A binder for this site faced a problem of mixed chemistry: it had to cover a sheet of exposed aliphatic and aromatic side chains while accommodating the charged residues around them. The target was mitochondrial m-AAA protease-interacting protein 1 from Ditrysia, possibly a single domain of it, and the binder was a 65-residue minibinder that met it with two helices. All structures and binding outcomes here were computed, not measured.

Target sequence: MTKIDFSVLRSVWDPSFTEKDFKFGTKQAISRVTQVISDGKYEQLNGLLTKPARLSLLRELERNWNNRHRALLALKHEDIQISSPRKVYFIRIADKKFCDVDMSFLALKWVPINAVDSLIFTEILARFHREYTPHCIPEWTIAYFKITRFEVLRR

Starting binder: MSELEKKFAKIQKAIAKQLKELKEFMDNPPDPKNNEKKYEKLIKKFIKLLKKLLELESLLRFSAR

The predicted pose of the binder on its target:
């Protein structure tokens, strides 16, 4: 289903689009956002997420994530094992047109906590948003970001 | 070398296969109406394999003393 939608995007709106390059860019964005959260440098989320998505994420972190768990959220590009498009939206509002892509990410990383290695399994859902109105800057921004699974596995 | 090392290698292979199955399911869901239950089953199996990996790793560290 999403393969057809990406073919339509490339054929009709964006001849330079490839799923491979898109997936790579989304993994880099997820890695960047999680690193920013881990470092506590939340002002650096500006420009990475839309304002509503950033505020929702900050509220979630404040309510449900202590500093220790936030520090464990950082993901390198290599930690992301699966990046899967879930749904593609083509949106037209007046003279403007947009493409949204919902992505799921599954990541694994080893984290040495003193003498005990832990394995962290993380699932993230994020929506990537881009305006395709002519003459707009070609940029994908995160319009929705949620950590849907965070398993710290110890022996 | 040891039976523990053979079991560890088998679990690593099982994890790789489960990850591949997860990716294939997520990329090409076979039934658009019944995917959530199936996804959760695949995830639960994956987590069980990860827990088994950690158990065997702990035993291997202990036995290497």
């Amino acid at each position: 289903m999403t393969k057809i939608d990406f073919s339509v995007l490339r054929s009709v709106w964006d001849p330079s689009f490839t799923e491979k390059d898109f997936k790579f860019g989304t993994k880099q964005a997820i890695s960047r956002v999680t690193q920013v959260i881990s470092d506590g440098k939340y002002e650096q989320l500006n420009g990475l997420l839309t304002k509503p998505a950033r505020l929702s994420l900050l509220r979630e972190l404040e309510r449900n994530w202590n500093n220790r768990h936030r520090a464990l959220l950082a993901l390198k590009h290599e930690d992301i094992q699966i990046s899967s498009p879930r749904k593609v939206y083509f949106i037209r509002i007046a003279d403007k047109k947009f493409c949204d892509v919902d992505m799921s990410f599954l990541a694994l990383k080893w984290v040495p906590i003193n003498a005990v290695d832990s394995l962290i399994f993380t699932e993230i859902l994020a929506r990537f948003h881009r305006e395709y109105t002519p003459h707009c800057i070609p940029e994908w921004t995160i319009a929705y970001f949620k950590i849907t699974r965070f398993e710290v596995l110890r022996r | 070398m040891s039976e523990l090392e053979k079991k560890f290698a088998k679990i690593q292979k099982a994890i790789a296969k489960q990850l591949k199955e997860l990716k294939e399911f997520m990329d090409n869901p076979p039934d658009p109406k019944n995917n959530e239950k199936k996804y959760e089953k695949l995830i639960k199996k994956f987590i069980k394999l990860l827990k088994k990996l950690l158990e065997l790793e702990s035993l291997l560290r202990f036995s290497a003393r």

Every round mutated the baseline, the best binder so far.

## Round 1

Per the model, Phe46Tyr with Leu54Arg probably impaired recognition of the target. Both positions lay on the binder's second helix. Tyr46 kept the target's Phe121 but lost Leu108. Arg54 added hydrogen bonds to the target backbone, but approached the target's Arg155, where repulsion may have offset that gain.

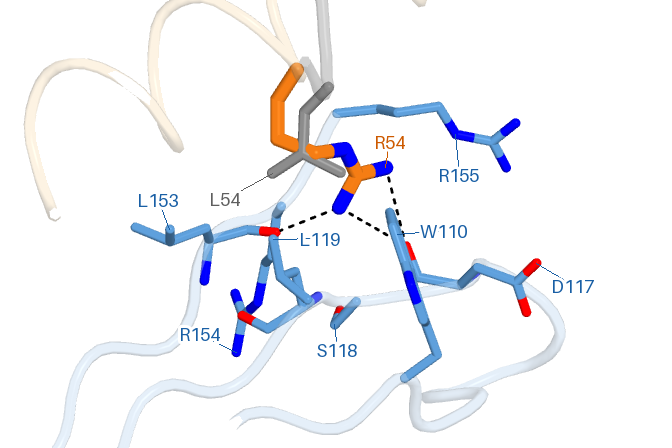
Leu54Arg near the target's Trp110, Asp117, Leu153 and Arg155, with the old side chain gray, the new one orange and target residues blue. Here and below, any dashes link polar atoms that lie close in one sampled model; only those that persist from model to model count as bonds in the text.

## Round 2

The Leu54Gln, Ser58Asp and Arg61Asn mutant had roughly preserved predicted binding, and the baseline stayed. Gln54 left the target's Trp110 but hydrogen-bonded to the backbone of Asp117 and Leu119. Asn61 gave up the salt bridge to the target's Asp117, while Asp58 formed one with Arg154. Gains and losses plausibly cancelled.

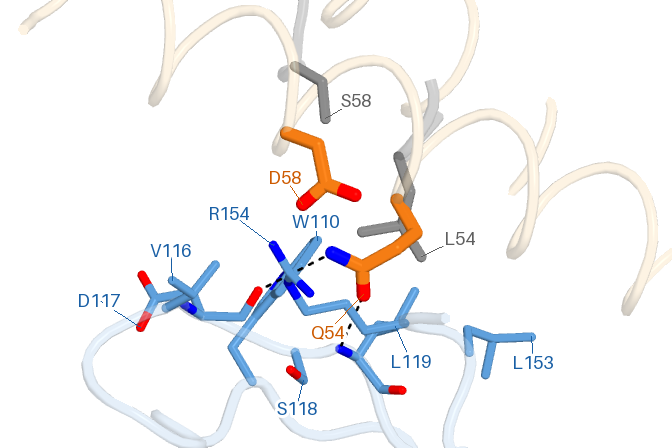
Leu54Gln and Ser58Asp with the target's Trp110, Asp117, Leu119 and Arg154.

## Round 3

Lys23Glu, Tyr39Asn and Leu54Ile gave what was likely a much poorer binder in the model. Glu23, on the first helix, removed a like-charge pairing with the target's own Lys23. However, the shorter Asn39 lost tyrosine's hydrogen bond and packing with the target's Glu123, and Ile54 lost Leu153. These losses may have outweighed the charge relief.

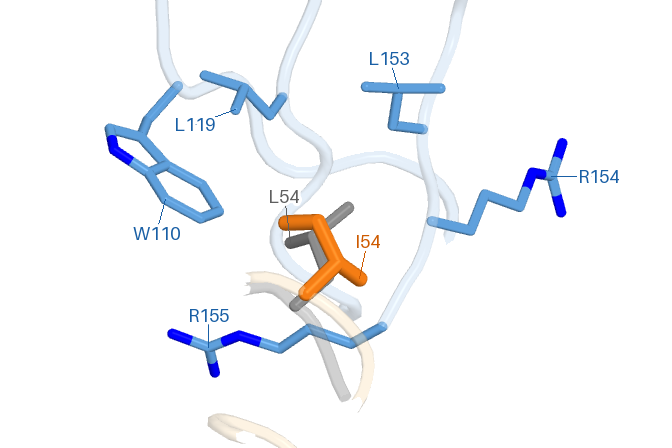
Leu54Ile beside the target's Trp110, Leu119, Leu153 and Arg155.

## Round 4

The Leu19Ala and Phe46Ile variant was predicted to bind far less tightly than the baseline. It could not be placed reliably, so its contacts were unknown. Leu19 had covered the target's Gln81 and Ile82, and Phe46 its Leu108 and Phe121; shrinking both probably removed hydrophobic support from each helix.

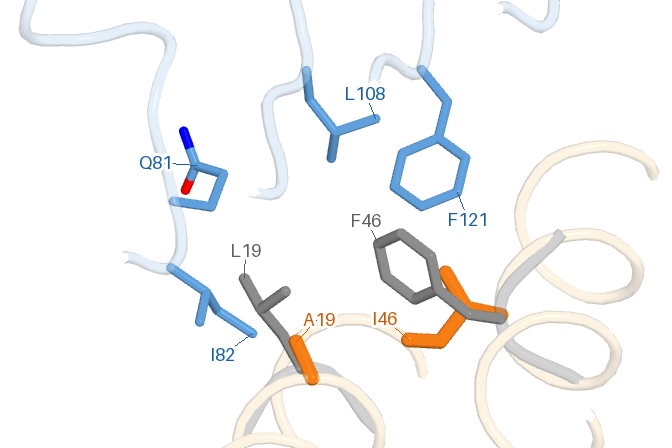
Leu19Ala and Phe46Ile, laid onto the earlier pose, with the target's Gln81, Ile82, Leu108 and Phe121.

## Round 5

With Ile43Gln, Leu50Phe and Ser58Gly, predicted affinity fell sharply. No dependable complex emerged. Ile43 had rested against the target's Phe121, and Leu50 among its Leu108, Leu119 and Leu153. Added polarity at 43, crowding at 50 or a helix-weakening glycine at 58 could each have contributed.

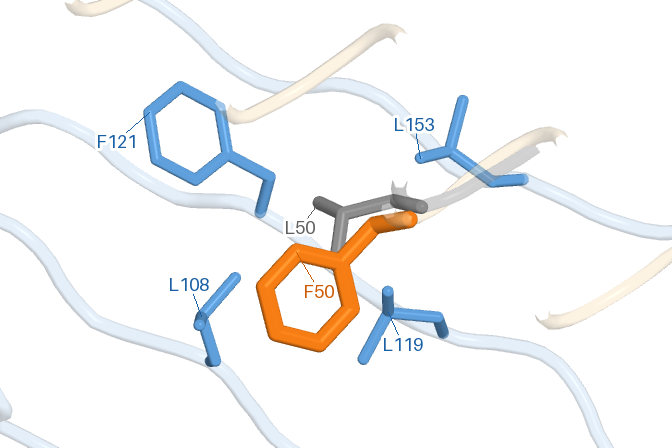
Leu50Phe among the target's Leu108, Leu119, Phe121 and Leu153.

## Round 6

In the modelled complex, the Ile43Lys and Glu57Leu variant was expected to bind far less favorably. Leu57 shed a like-charge pairing with the target's Asp117 and reached Trp110. Lys43 formed a salt bridge with the target's Glu123, but abandoned Phe121 and sat near the positive Arg149. The new ion pair was apparently poor compensation.

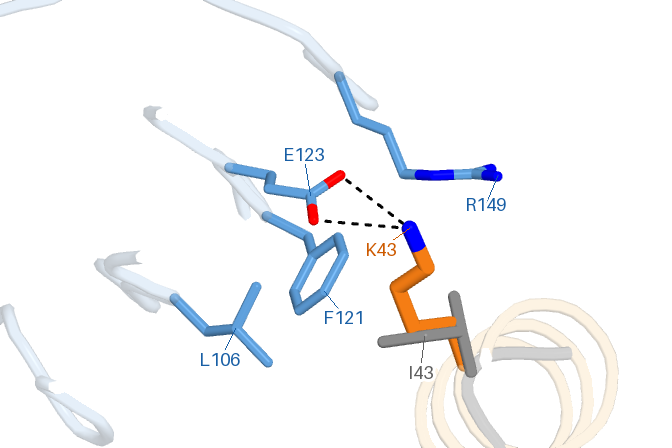
Ile43Lys with the target's Leu106, Phe121, Glu123 and Arg149.

## Round 7

According to the model, Leu19Ile, Asp27Tyr and Leu53Thr probably impaired recognition severely. The binder's placement was uncertain. Asp27 had hydrogen-bonded to the target's Ser84, Leu53 had touched its Trp110, and Leu19 its Ile82, so contacts on both helices were at risk.

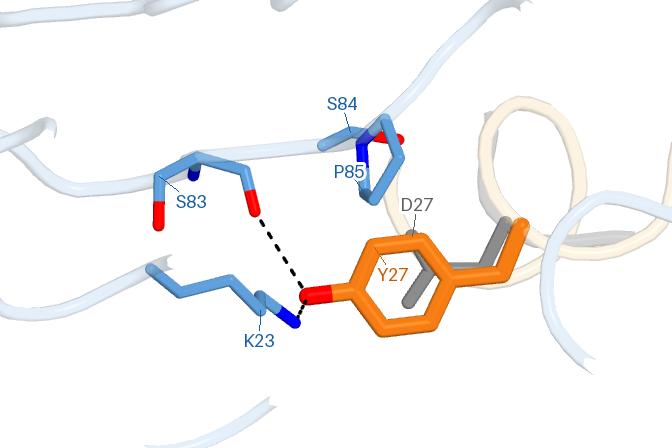
Asp27Tyr near the target's Lys23, Ser84 and Pro85.

## Round 8

The Leu19Ala, Tyr39Phe and Ser58Ala mutant showed greatly diminished predicted binding, without a trustworthy structure. Phenylalanine lacked the hydroxyl that Tyr39 had offered the target's Glu123. Because Leu19Ala also featured in round 4, the hydroxyl could not be blamed alone.

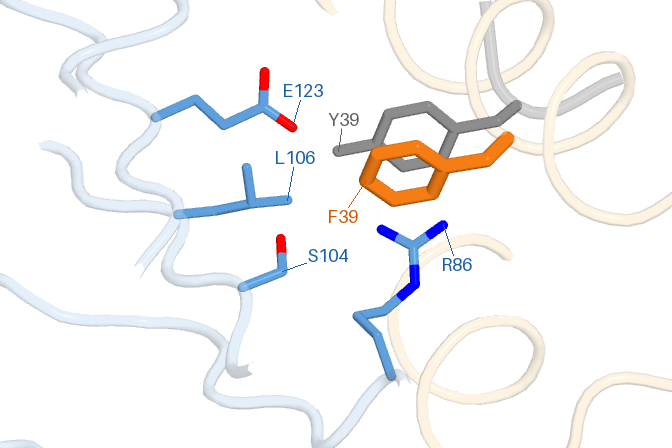
Tyr39Phe beside the target's Arg86, Leu106 and Glu123.

## Round 9

Tyr39Glu with Leu50Ala likely made a far poorer binder, as modelled. Its position was unresolved. Glu39 would have brought negative charge toward the target's Glu123, while Ala50 was probably too short to fill the space among the target's leucines.

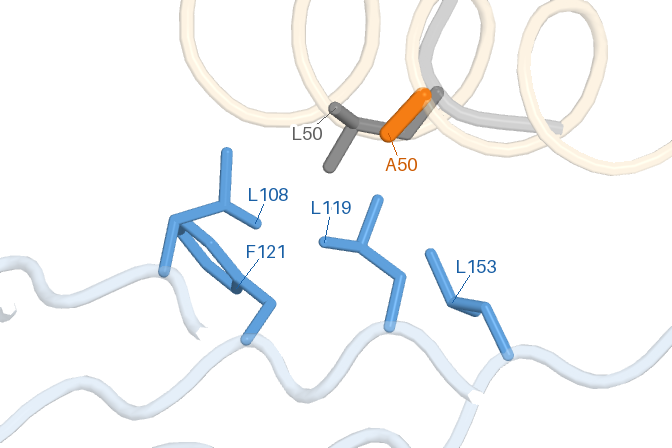
Leu50Ala among the target's Leu108, Leu119, Phe121 and Leu153.

## Round 10

The Leu22Lys, Lys23Glu and Leu54Lys variant was expected to bind much less tightly. No convincing arrangement was found. Leu22 had grazed the target's Ile82 and Leu106, and Leu54 had lain against its Trp110 and Arg154. Lysines there may have suited neither the nonpolar surface nor the nearby arginine.

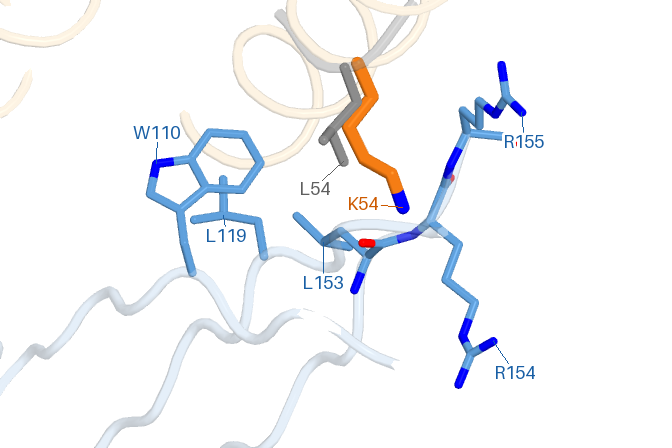
Leu54Lys, laid onto the earlier pose, with the target's Trp110, Leu119, Arg154 and Arg155.

## Round 11

Given Leu22Gln and Phe46Ile, computed affinity dropped steeply. Gln22 made firmer contact with the target's Ile82, but Ile46 retained only Phe121. Like Tyr46 earlier, it lost the target's Leu108, suggesting that phenylalanine spanned this gap particularly well.

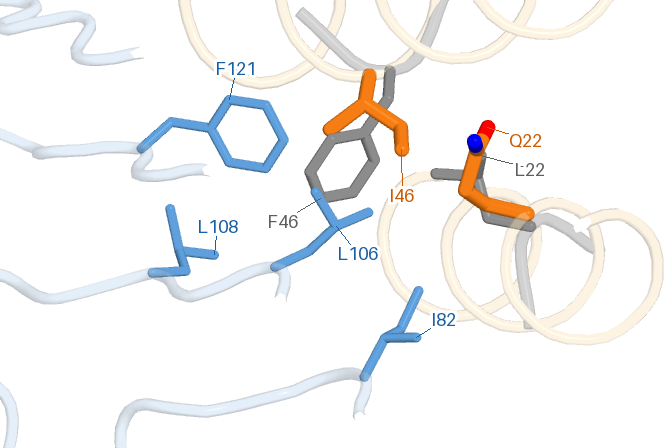
Phe46Ile and Leu22Gln with the target's Ile82, Leu106, Leu108 and Phe121.

## Round 12

The Leu22Ile, Lys51Arg and Glu57Phe variant was predicted to bind more favorably, and it became the baseline. Ile22 settled against the target's Ile82, and Arg51 retained Leu153. Phe57 replaced a carboxylate near the target's Asp117 with a ring touching both Asp117 and Trp110. Trading repulsion for packing plausibly helped, though no mutation was isolated.

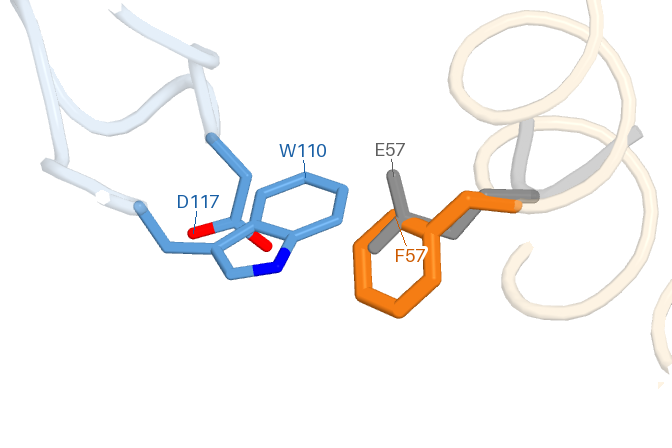
Glu57Phe beside the target's Trp110 and Asp117.

## Round 13

Per the model, Ile43Val, Arg51Tyr and Leu54Phe probably harmed recognition greatly. All three kept their partners, and Phe54 added the target's Arg155. Yet the binder's Leu50 lost the target's Leu153, and its Leu53 lost Trp110, suggesting that the bulkier rings displaced their neighbors.

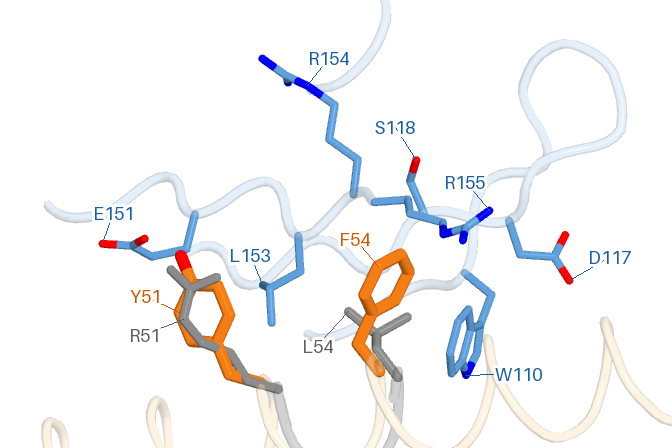
Leu54Phe and Arg51Tyr with the target's Trp110, Glu151, Leu153 and Arg155.

## Round 14

For the Leu19Glu, Ile43Thr and Ile47Val mutant, predicted binding was strongly diminished. The complex was too uncertain to inspect. Both isoleucines had covered the target's Phe121, so smaller replacements probably thinned that cover, while Glu19 would have put charge beside its Ile82.

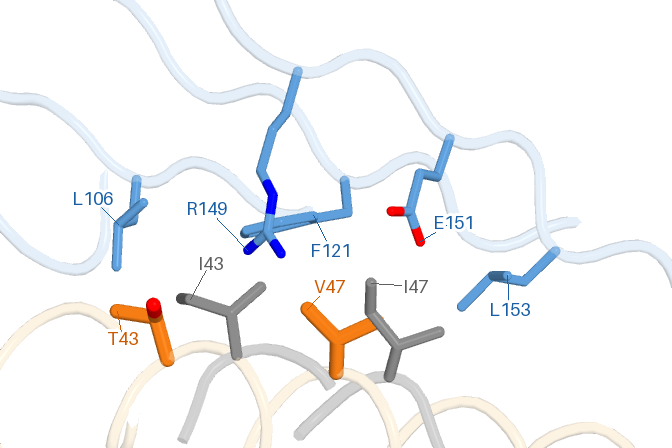
Ile47Val and Ile43Thr near the target's Phe121, Arg149 and Glu151.

## Round 15

Lys23Arg, Leu50Met and Arg51Lys yielded a much poorer predicted binder. Arg23 gained a hydrogen bond to the backbone of the target's Gln81, and Lys51 kept Leu153. Met50 held the target's Leu108 and Leu119 but lost Phe121 and Leu153, so leucine's branched shape may have mattered.

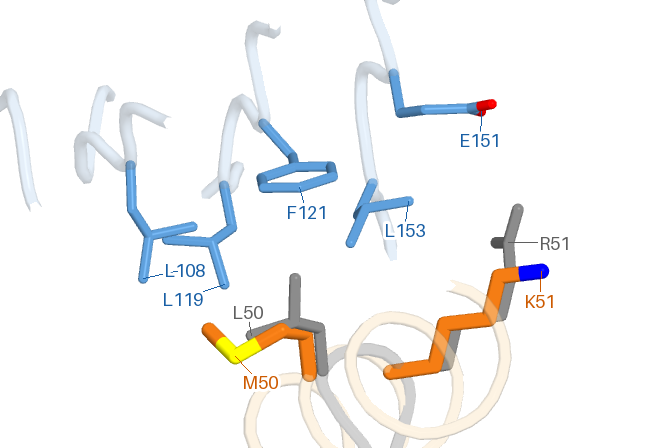
Leu50Met and Arg51Lys with the target's Leu108, Leu119, Phe121 and Leu153.

## Round 16

The Leu54Val and Arg61Lys variant was predicted to bind more tightly, and both mutations were kept. Val54 retained the target's Trp110, Leu153 and Arg154 and restored contact with Leu119, which the baseline's Leu54 lacked. Lys61 preserved the salt bridge to the target's Asp117. Compact valine may have fitted better alongside Phe57, but lysine could share the credit.

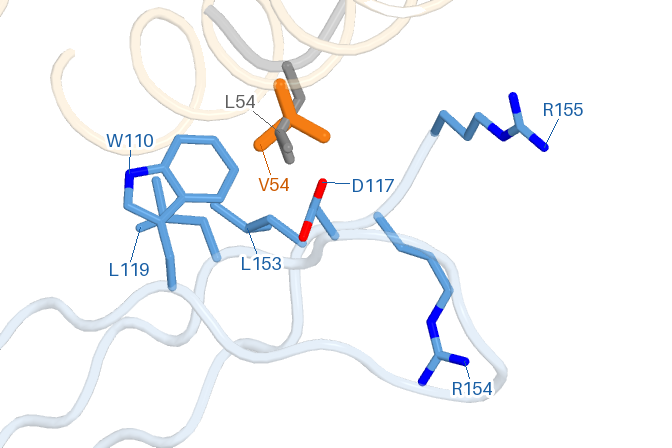
Leu54Val among the target's Trp110, Leu119, Leu153 and Arg154.

## What the predictions favored

The best design came from round 16 and carried Leu22Ile, Lys51Arg, Leu54Val, Glu57Phe and Arg61Lys.

Final binder: MSELEKKFAKIQKAIAKQLKEIKEFMDNPPDPKNNEKKYEKLIKKFIKLLRKLVELFSLLKFSAR

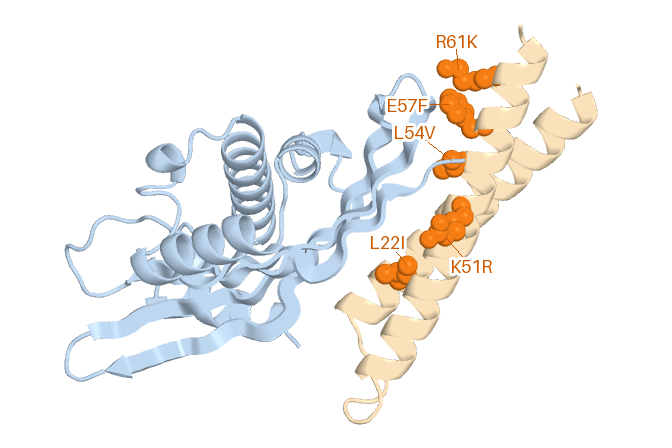
The final complex, with the target pale blue, the binder pale orange and side chains differing from the start as orange spheres.

Since mutations always came in groups, preferences at single positions remained inferences. The predictions favored a continuous hydrophobic face on the binder: Ile43, Phe46, Ile47 and Leu50 over the target's Leu108, Leu119, Phe121 and Leu153, and Leu19, Ile22 and Met26 around its Ile82. Near the target's Trp110, they favored the binder's Leu53, a compact residue at 54 and an aromatic ring at 57.

Polar residues suited the rim, where the binder's Asp27, Tyr39, Glu40 and Lys61 paired with the target's Ser84, Glu123, Arg149 and Asp117, respectively. The predictions argued against shrinking or reshaping the central hydrophobic residues, replacing Tyr39, putting bulk or positive charge at 54, and buying a new polar bond at the cost of nonpolar packing.